# Fitting a small helical binder to NusB

The target, transcription antitermination protein NusB from Gammaproteobacteria (possibly one domain of it): MGKKSEKFERFSGKGRTGTRQLLLQVLYQHQMNKDDLETLLKQSLKIKEFSRIDQDYYQILLKEVLENRDQIDEMTLKYLDRPIEQVDPIEKAIIWIAASEILFHRDVPVPVVINEAVELAKVFGAEGSYQFVNAVLDALKTDHS

The starting binder, 88 residues: MSREELRQNAKNVIMGILKEVGVAEEDLEELADSIIDESEDIFAPEEVDREEAEELVLSIVPVPEDQKYRIRLVVLELQRYYEVLKNQ

In silico complex, binder last:
């Protein structure tokens, strides 16, 4: 059992950390199936972990990501070190979540947002994914007024 | 919403992950079906052993060492799929 395996076995958060974890899974699903907001929300109610997360934050953030995905992609495109079609779907989902928080949820400290995104990338991304995610989000933070 | 639609949605996610780890297009659907069908007992209990689920998936799909981390996403999708089915 490796260190990443142990983190994944225990990777189940509460509150807003748990919200981000479930959003990652659901936004990956969305990329594959194109499920709409209503379908994703109905399925979320049936997941054991949903009772432990910040459910209002989950619903707000999911809606924001789905409604603003093109805008978020446009705002982050200039910070990518590779063509957007080469960005891993997991990296895109993490960036969507964190960028939405940075842009639309000023009550959340940006360092917390970036740290949570980096932690998701360490568990689900390739070896260099967390560095890439950090660079994109740090650049977005710098430009956000 | 149907059981068939739920299964197909789960298969689409799993097939996407398998494609990323290098599985040939012609094998994607068969392997996704096998992963779902062979994992049912692992997800029957309320508490799921994710390590056991990873080991099962890795026993079905040849995955390069540097891509094994992607199997975590397969495990999460299986868990979601079976939980949605149980509570439908």
């Amino acid at each position: 059992m490796g260190k990443k395996s142990e983190k994944f076995e225990r990777f189940s958060g509460k509150g807003r950390t748990g919200t981000r974890q479930l959003l990652l899974q659901v936004l990956y699903q969305h990329q594959m199936n194109k499920d709409d907001l209503e379908t994703l929300l109905k399925q979320s109610l049936k997941i054991k972990e949903f009772s432990r997360i910040d459910q209002d934050y989950y619903q707000i953030l999911l809606k924001e990501v789905l409604e603003n995905r093109d805008q978020i992609d446009e705002m982050t495109l200039k910070y990518l070190d590779r063509p957007i079609e080469q960005v891993d779907p997991i990296e895109k989902a993490i960036i969507w979540i964190a960028a939405s928080e940075i842009l639309f949820h000023r009550d959340v400290p940006v360092p917390v947002v970036i740290n949570e995104a980096v932690e998701l990338a360490k568990v689900f991304g390739a070896e260099g994914s967390y560095q890439f995610v950090n660079a994109v989000l740090d650049a977005l933070k710098t430009d956000h007024s | 919403m149907s059981r068939e639609e739920l299964r197909q949605n789960a298969k689409n996610v799993i097939m996407g992950i398998l494609k990323e780890v290098g599985v040939a297009e012609e094998d994607l659907e068969e392997l996704a079906d096998s992963i779902i069908d062979e994992s049912e007992d692992i997800f029957a209990p309320e508490e799921v052993d994710r390590e056991e689920a990873e080991e099962l998936v890795l026993s079905i799909v040849p995955v390069p060492e540097d891509q094994k981390y992607r199997i975590r996403l397969v495990v999460l999708e299986l868990q979601r799929y079976y939980e949605v089915l149980k509570n439908q």

NusB is a bacterial RNA-binding protein that helps RNA polymerase read through termination signals. Every structure here is a prediction, and each verdict on binding is computed from such structures, not measured.

The target site is mostly helical and chemically mixed. Phe8, Tyr28, Ile90 and Phe124 offer greasy and aromatic surface; Gln25, Gln29 and Asn33 form a polar stretch; Lys46 and Lys48 add positive charge, and Asp35 and Asp88 negative charge. The binder's helix 1 lies along Tyr28 to Asn33. Its helix 4 runs from Phe124 past Phe8 and Gln25 to Lys46, while a loop and the start of helix 3 reach Lys48, Phe8 and Glu9.

## Asn9 to Arg

Asn9, on binder helix 1, packs against target Asn33, hydrogen-bonds to it through its backbone, and hydrogen-bonds to target Asp35. The swap brings in a longer, positively charged side chain.

Introducing Arg9 into the binder is predicted to lower its affinity for the target, so the starting design remains the current lead. Arg9 keeps the Asn33 contacts and forms a salt bridge with Asp35. The contacts at this position therefore don't explain the loss; the bulk of arginine may be a poor fit.

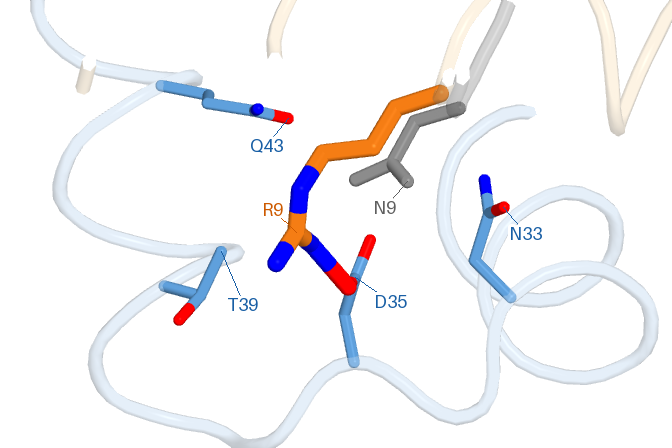
Close-up of Asn9 to Arg, with the old side chain in gray, the new one in orange and target residues Asn33, Asp35, Thr39 and Gln43 in blue. In every panel, a dashed line is a polar contact in that particular model; only those that persist from model to model count as bonds in the text.

## Arg70 to Met

Arg70, on binder helix 4, forms a salt bridge with target Asp88. Methionine is also long, but uncharged.

The swap is evaluated for its effect on binding, and the computed call is unfavorable; the lead is unchanged. Met70 makes no steady contact with the target. The likely reason is simple: Asp88 loses its positively charged partner, and methionine cannot replace it.

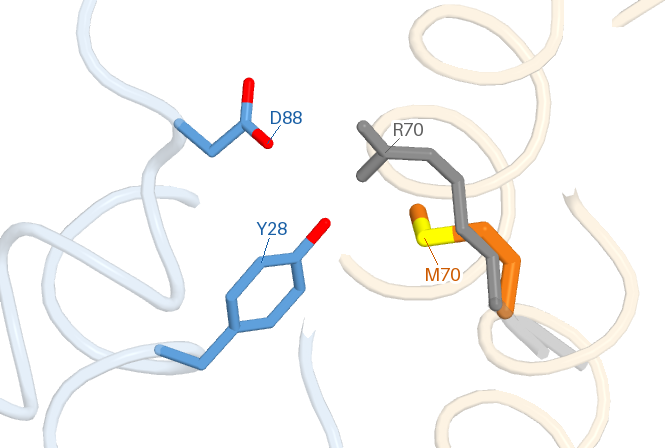
Close-up of Arg70 to Met, with target residues Tyr28 and Asp88.

## Glu47 to Gln

Glu47, in the binder loop before helix 3, forms a salt bridge with target Lys48. Glutamine keeps the size and drops the charge.

Set against the current lead, the Gln47 candidate is predicted to bind indistinguishably, and it is not carried forward. The salt bridge disappears and Gln47 finds no steady partner. This ion pair probably contributes little by itself.

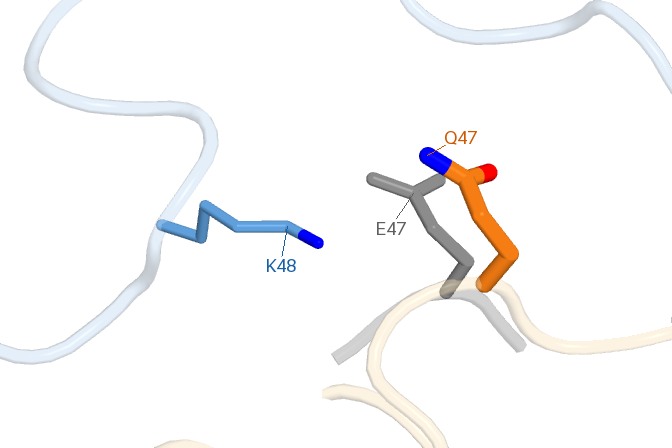
Close-up of Glu47 to Gln, with target residue Lys48.

## Arg50 to Phe

Arg50, at the start of binder helix 3, packs on target Phe8 and Glu9. Its side chain hydrogen-bonds to the backbone of Phe8 and Phe11, and its own backbone to Glu9. The swap replaces a charged chain with an aromatic ring.

Introducing Phe50 is predicted to lower the binder's affinity, and the lead stays. Phe50 still packs on Phe8, and now on Arg10, but all of Arg50's hydrogen bonds are gone. Their loss may matter, though the contacts alone don't settle it.

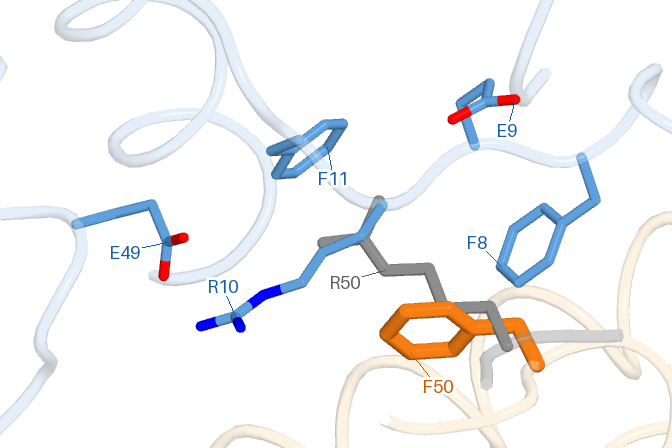
Close-up of Arg50 to Phe, with target residues Phe8, Glu9, Arg10, Phe11 and Glu49.

## Arg50 to Asp

The same arginine, with the same contacts to Phe8, Glu9 and Phe11, is now replaced by a short, negatively charged residue.

The computed call on this swap is unfavorable, and Arg50 is retained. Asp50 packs on Phe8 and gains a salt bridge with target Arg10, yet that does not rescue the candidate. A negative charge near target Glu9 and Glu49 is a plausible problem.

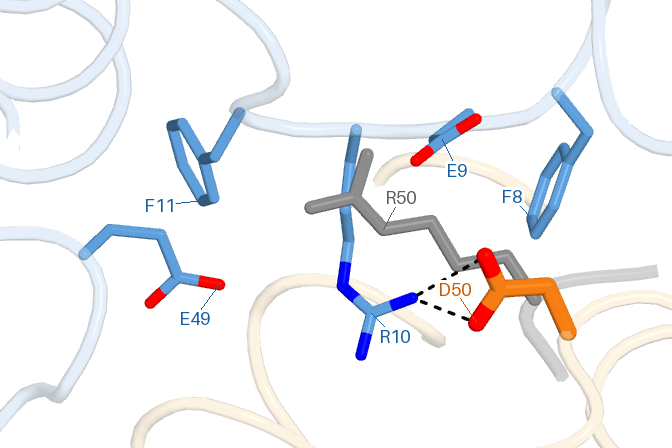
Close-up of Arg50 to Asp, with target residues Phe8, Glu9, Arg10, Phe11 and Glu49.

## Arg50 to Met

Here Arg50 gives way to a long, flexible, uncharged side chain, again putting its packing and hydrogen bonds at stake.

Against the current lead, the Met50 candidate is predicted to be indistinguishable in binding, and the lead stays. Met50 packs on Phe8 but makes none of the arginine's hydrogen bonds. Those bonds are thus not indispensable in the model; a slim, long chain over Phe8 may be enough to hold level.

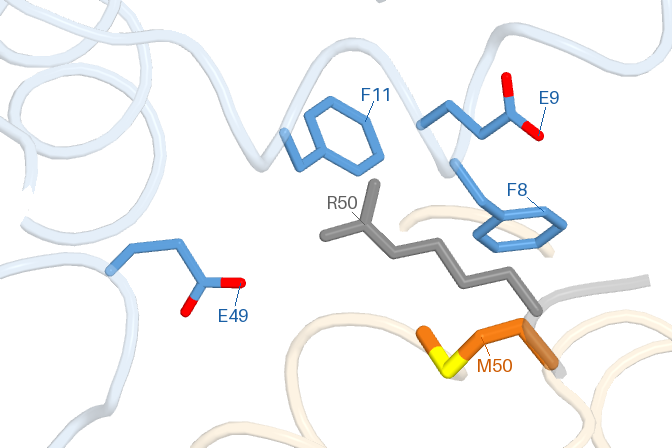
Close-up of Arg50 to Met, with target residues Phe8, Glu9, Phe11 and Glu49.

## Glu77 to Leu

Glu77, on binder helix 4, only grazes target Gln25. The swap trades a charged side chain for a greasy one.

Introducing Leu77 is predicted to raise the binder's affinity for the target, and this candidate becomes the current lead. Leu77 itself makes only a marginal contact, now with Gln29. Nearby, binder Arg80 gains a hydrogen bond to Gln25, but the contacts don't really account for the improvement.

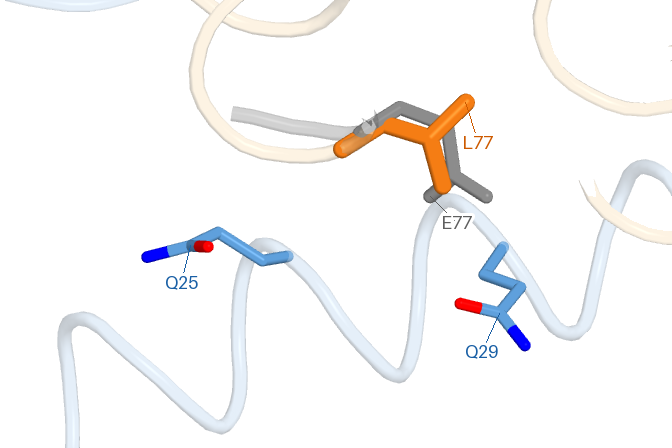
Close-up of Glu77 to Leu, with target residues Gln25 and Gln29.

## Glu51 to Asp with Arg80 to Phe

Two swaps arrive together. Glu51, on binder helix 3, packs on target Ser5. Arg80, on helix 4, hydrogen-bonds to target Gln25 and Gln29 and packs on Gln25 and Ile47.

The pair is evaluated together, and the predicted effect on binding is favorable; both swaps enter the current lead. Phe80 packs across Leu22, Gln25, Val26, Gln29, Gln43 and Ile47. Asp51 makes a backbone hydrogen bond to Glu9, despite sitting close to its like charge. The broad packing of Phe80 is the more obvious gain, but the two effects are not separated.

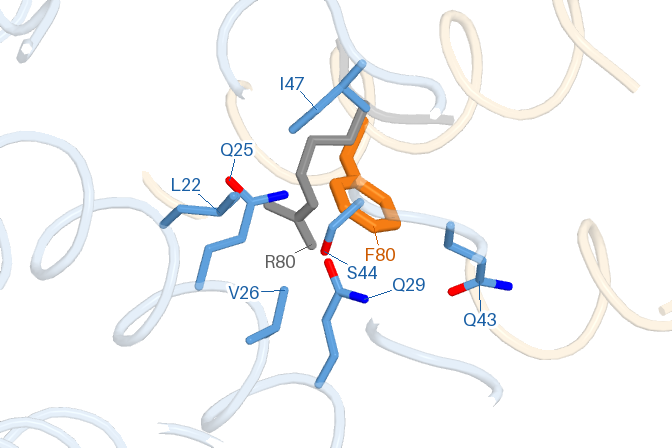
Close-up of Arg80 to Phe, with target residues Leu22, Gln25, Val26, Gln29, Gln43, Ser44 and Ile47.

## Leu77 to Ile

Leu77 in the new lead packs on target Gln29. Isoleucine is equally greasy but branches closer to the backbone.

Compared with the current lead, the Ile77 candidate is predicted to be indistinguishable, so Leu77 stays. Ile77 also packs on Gln29. With size and polarity conserved, a similar result is unsurprising.

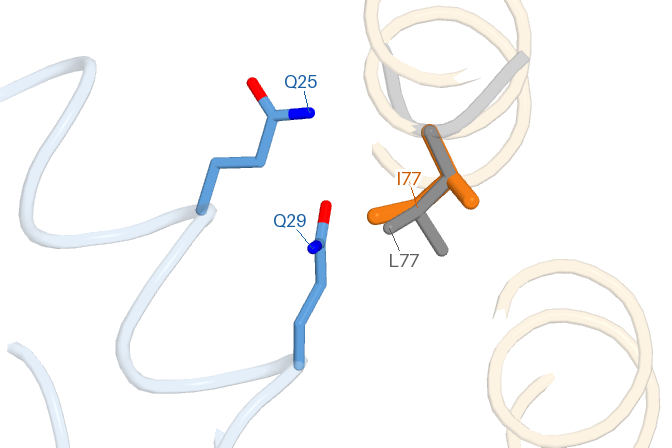
Close-up of Leu77 to Ile, with target residues Gln25 and Gln29.

## Val13 to Thr with Glu83 to Ser

Val13, on binder helix 1, packs on target Tyr28, Gln29 and Met32. Glu83, on helix 4, packs on Ile47, and its side chain hydrogen-bonds to the backbone of Lys48.

Introducing both swaps is predicted to lower affinity by a large margin, and neither is kept. Thr13 loses Met32 but gains a hydrogen bond to Asn33; Ser83 retains Glu83's contacts and adds a hydrogen bond to Glu49. Placing a polar group where valine packs may be costly, but the pair leaves the blame undivided.

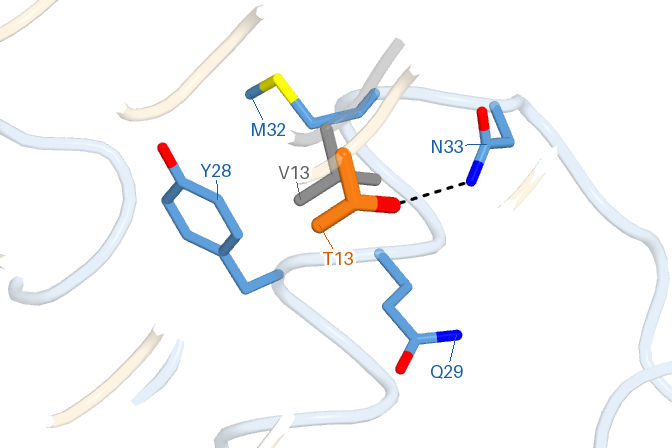
Close-up of Val13 to Thr, with target residues Tyr28, Gln29, Met32 and Asn33.

## Glu83 to Asp

Glu83 is swapped alone this time, for a shorter residue of the same charge. Its contacts at stake are again Ile47 and the backbone of Lys48.

The computed call is neutral, and Glu83 remains in the lead. Asp83 keeps both contacts and adds packing and a salt bridge with Lys48. The preserved negative charge suits this lysine, but the extra ion pair brings no predicted benefit.

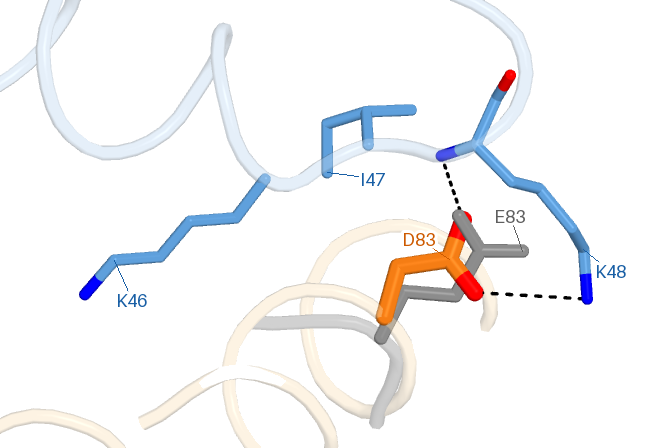
Close-up of Glu83 to Asp, with target residues Lys46, Ile47 and Lys48.

## Arg50 to Glu

In the current lead, Arg50 packs on target Phe8 without its earlier hydrogen bonds. Glutamate reverses the charge while keeping a fairly long chain.

Set against the lead, the Glu50 candidate is predicted to be inferior, and Arg50 stays. Glu50 still packs on Phe8, so lost packing is not the explanation. As with aspartate, negative charge near Glu9 and Glu49 is the likelier fault.

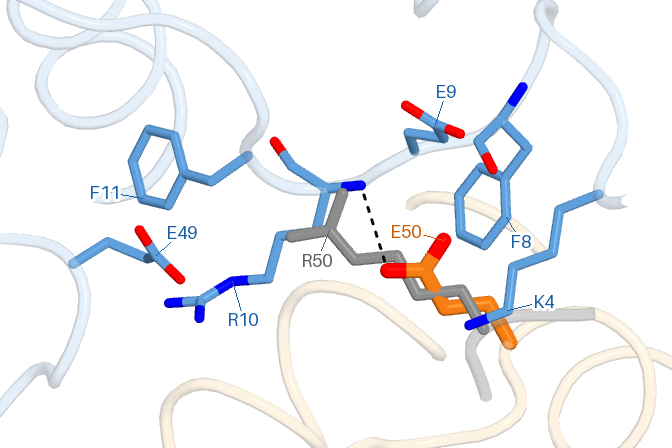
Close-up of Arg50 to Glu, with target residues Lys4, Phe8, Glu9, Arg10, Phe11 and Glu49.

## Arg50 to Val

The same Phe8 packing is tested with a short, greasy, uncharged side chain.

Introducing Val50 is predicted to lower affinity for the target, and the lead is unchanged. Val50 only skims Phe8. It is probably too short to cover the ring as arginine does.

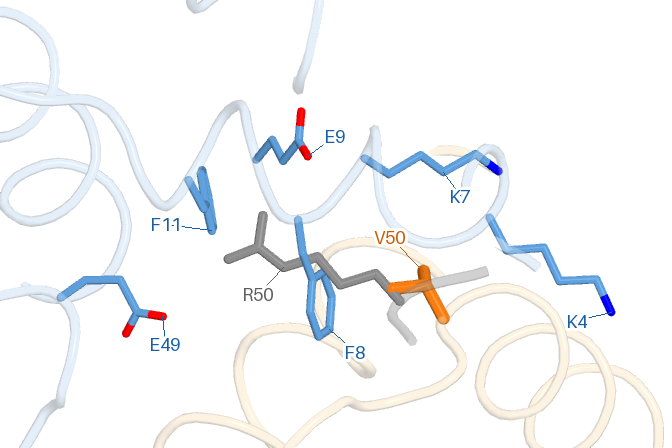
Close-up of Arg50 to Val, with target residues Lys4, Lys7, Phe8, Glu9, Phe11 and Glu49.

## Asn9 to Ile

Asn9 still packs on target Asn33, with a backbone hydrogen bond there and another hydrogen bond to Asp35. The swap makes this position greasy.

The computed call is strongly unfavorable, and Asn9 is retained. Ile9 packs on Gln29 and Asn33 and keeps the backbone bond, but loses Asp35. A greasy chain probably suits these polar neighbors poorly.

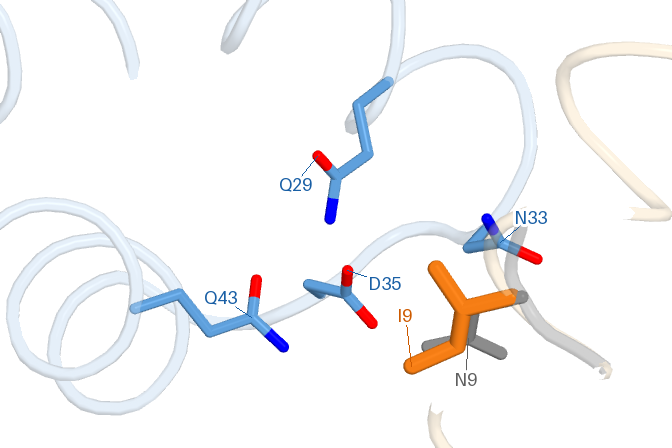
Close-up of Asn9 to Ile, with target residues Gln29, Asn33, Asp35 and Gln43.

## Tyr69 to Arg with Glu83 to Gln

Tyr69, on binder helix 4, packs on target Phe124, Gly125 and Ala126. Glu83 packs on Ile47 and hydrogen-bonds to the backbone of Lys48.

Against the current lead, the double candidate is predicted to be indistinguishable, and neither swap is adopted. Arg69 hydrogen-bonds to the backbone of Lys122 and Gly125 and packs on Val123; Gln83 keeps Glu83's contacts. New polar contacts may offset the lost aromatic packing, though the pair could also hide opposing effects.

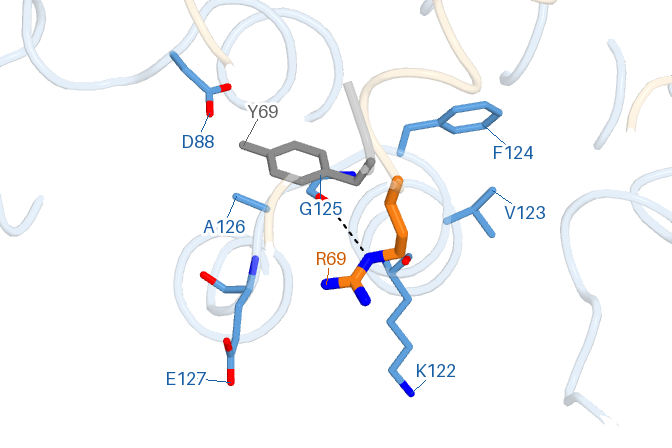
Close-up of Tyr69 to Arg, with target residues Asp88, Lys122, Val123, Phe124, Gly125, Ala126 and Glu127.

## Ile17 to Leu with Val75 to Phe

Ile17, on binder helix 1, packs on target Tyr28. Val75, on helix 4, packs on target Phe8.

Introducing the two together is predicted to lower affinity by a large margin, so the lead stays. Leu17 still packs on Tyr28, whereas Phe75 loses Phe8 and barely reaches Arg10. The larger ring may not fit at position 75, but this pair alone cannot prove it.

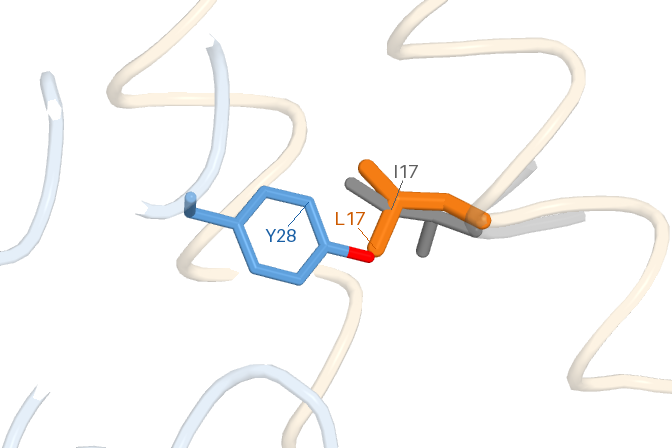
Close-up of Ile17 to Leu, from the candidate that also carries Val75 to Phe, with target residue Tyr28.

## Ile17 to Leu

Now the helix 1 swap is made alone, with Val75 intact. Ile17's contact is again its packing on Tyr28.

The computed call is favorable, and Leu17 joins the current lead. Leu17 packs on Tyr28 and adds a backbone hydrogen bond to it, as does neighboring binder Gly16. Leucine's different shape may let the helix settle better here. The result also places the previous candidate's loss on Phe75, or on its combination with Leu17.

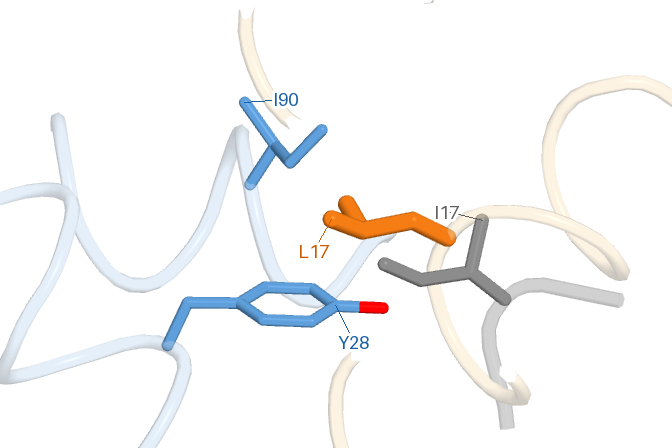
Close-up of Ile17 to Leu, with target residues Tyr28 and Ile90.

## Asn9 to Ser with Glu83 to Gln

Asn9 now packs on target Asn33 and holds it through a backbone hydrogen bond. Glu83 again touches Ile47 and the backbone of Lys48.

Set against the lead, this candidate is predicted to be inferior, and neither swap is kept. Ser9 hydrogen-bonds to Asn33 but loses the packing and the backbone bond; Gln83 preserves Glu83's contacts. The smaller serine may be the weaker point, but the pair does not isolate it.

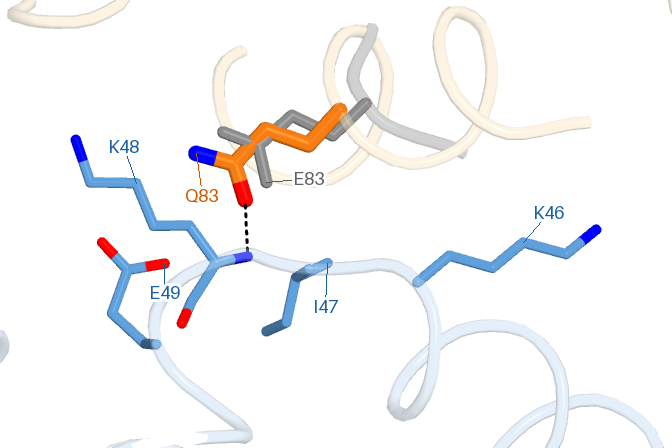
Close-up of Glu83 to Gln, with target residues Lys46, Ile47, Lys48 and Glu49.

## The overall best

The best design carries Ile17 to Leu, Glu51 to Asp, Glu77 to Leu and Arg80 to Phe. It is predicted to bind far better than the starting design: MSREELRQNAKNVIMGLLKEVGVAEEDLEELADSIIDESEDIFAPEEVDRDEAEELVLSIVPVPEDQKYRIRLVVLLLQFYYEVLKNQ

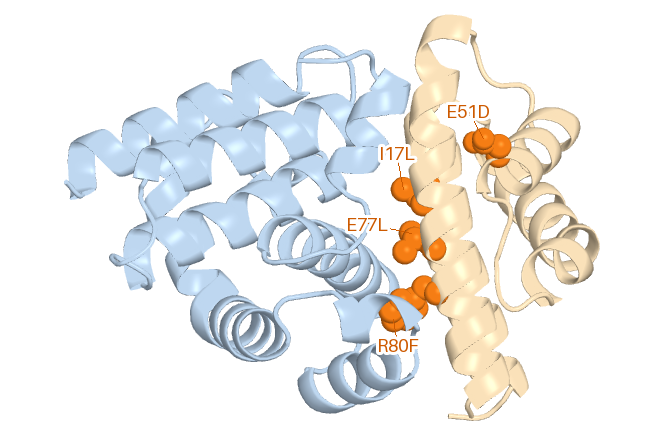
The whole final complex, with the target in pale blue, the binder in pale orange and the side chains that differ from the start as orange spheres.

## What this target wants from a binder

The predictions favor a greasy helix 1 face against target Tyr28, with leucine at 17 and probably valine at 13, though Val13 was only tested alongside another swap. At position 9, keep asparagine beside Asn33: arginine and isoleucine both fare worse, and serine does so in a pair.

On helix 4, they favor a greasy residue at 77, where leucine and isoleucine are equivalent, and phenylalanine at 80, spreading over Leu22, Val26 and Ile47. The credit for Phe80 is shared with Asp51. Keep Arg70 opposite Asp88, and avoid phenylalanine at 75.

Position 50 favors a long chain over Phe8 that is not acidic: arginine and methionine are level, while aspartate, glutamate, valine and phenylalanine all lose. Greasiness alone is therefore not enough.

Other places are more forgiving. Losing the charge at 47 costs nothing in the original background, aspartate matches glutamate at 83, and arginine at 69 is tolerated when paired with glutamine at 83. The broader lesson is to match each patch's size, charge and polarity, and not to assume that one added salt bridge will improve the predicted binding.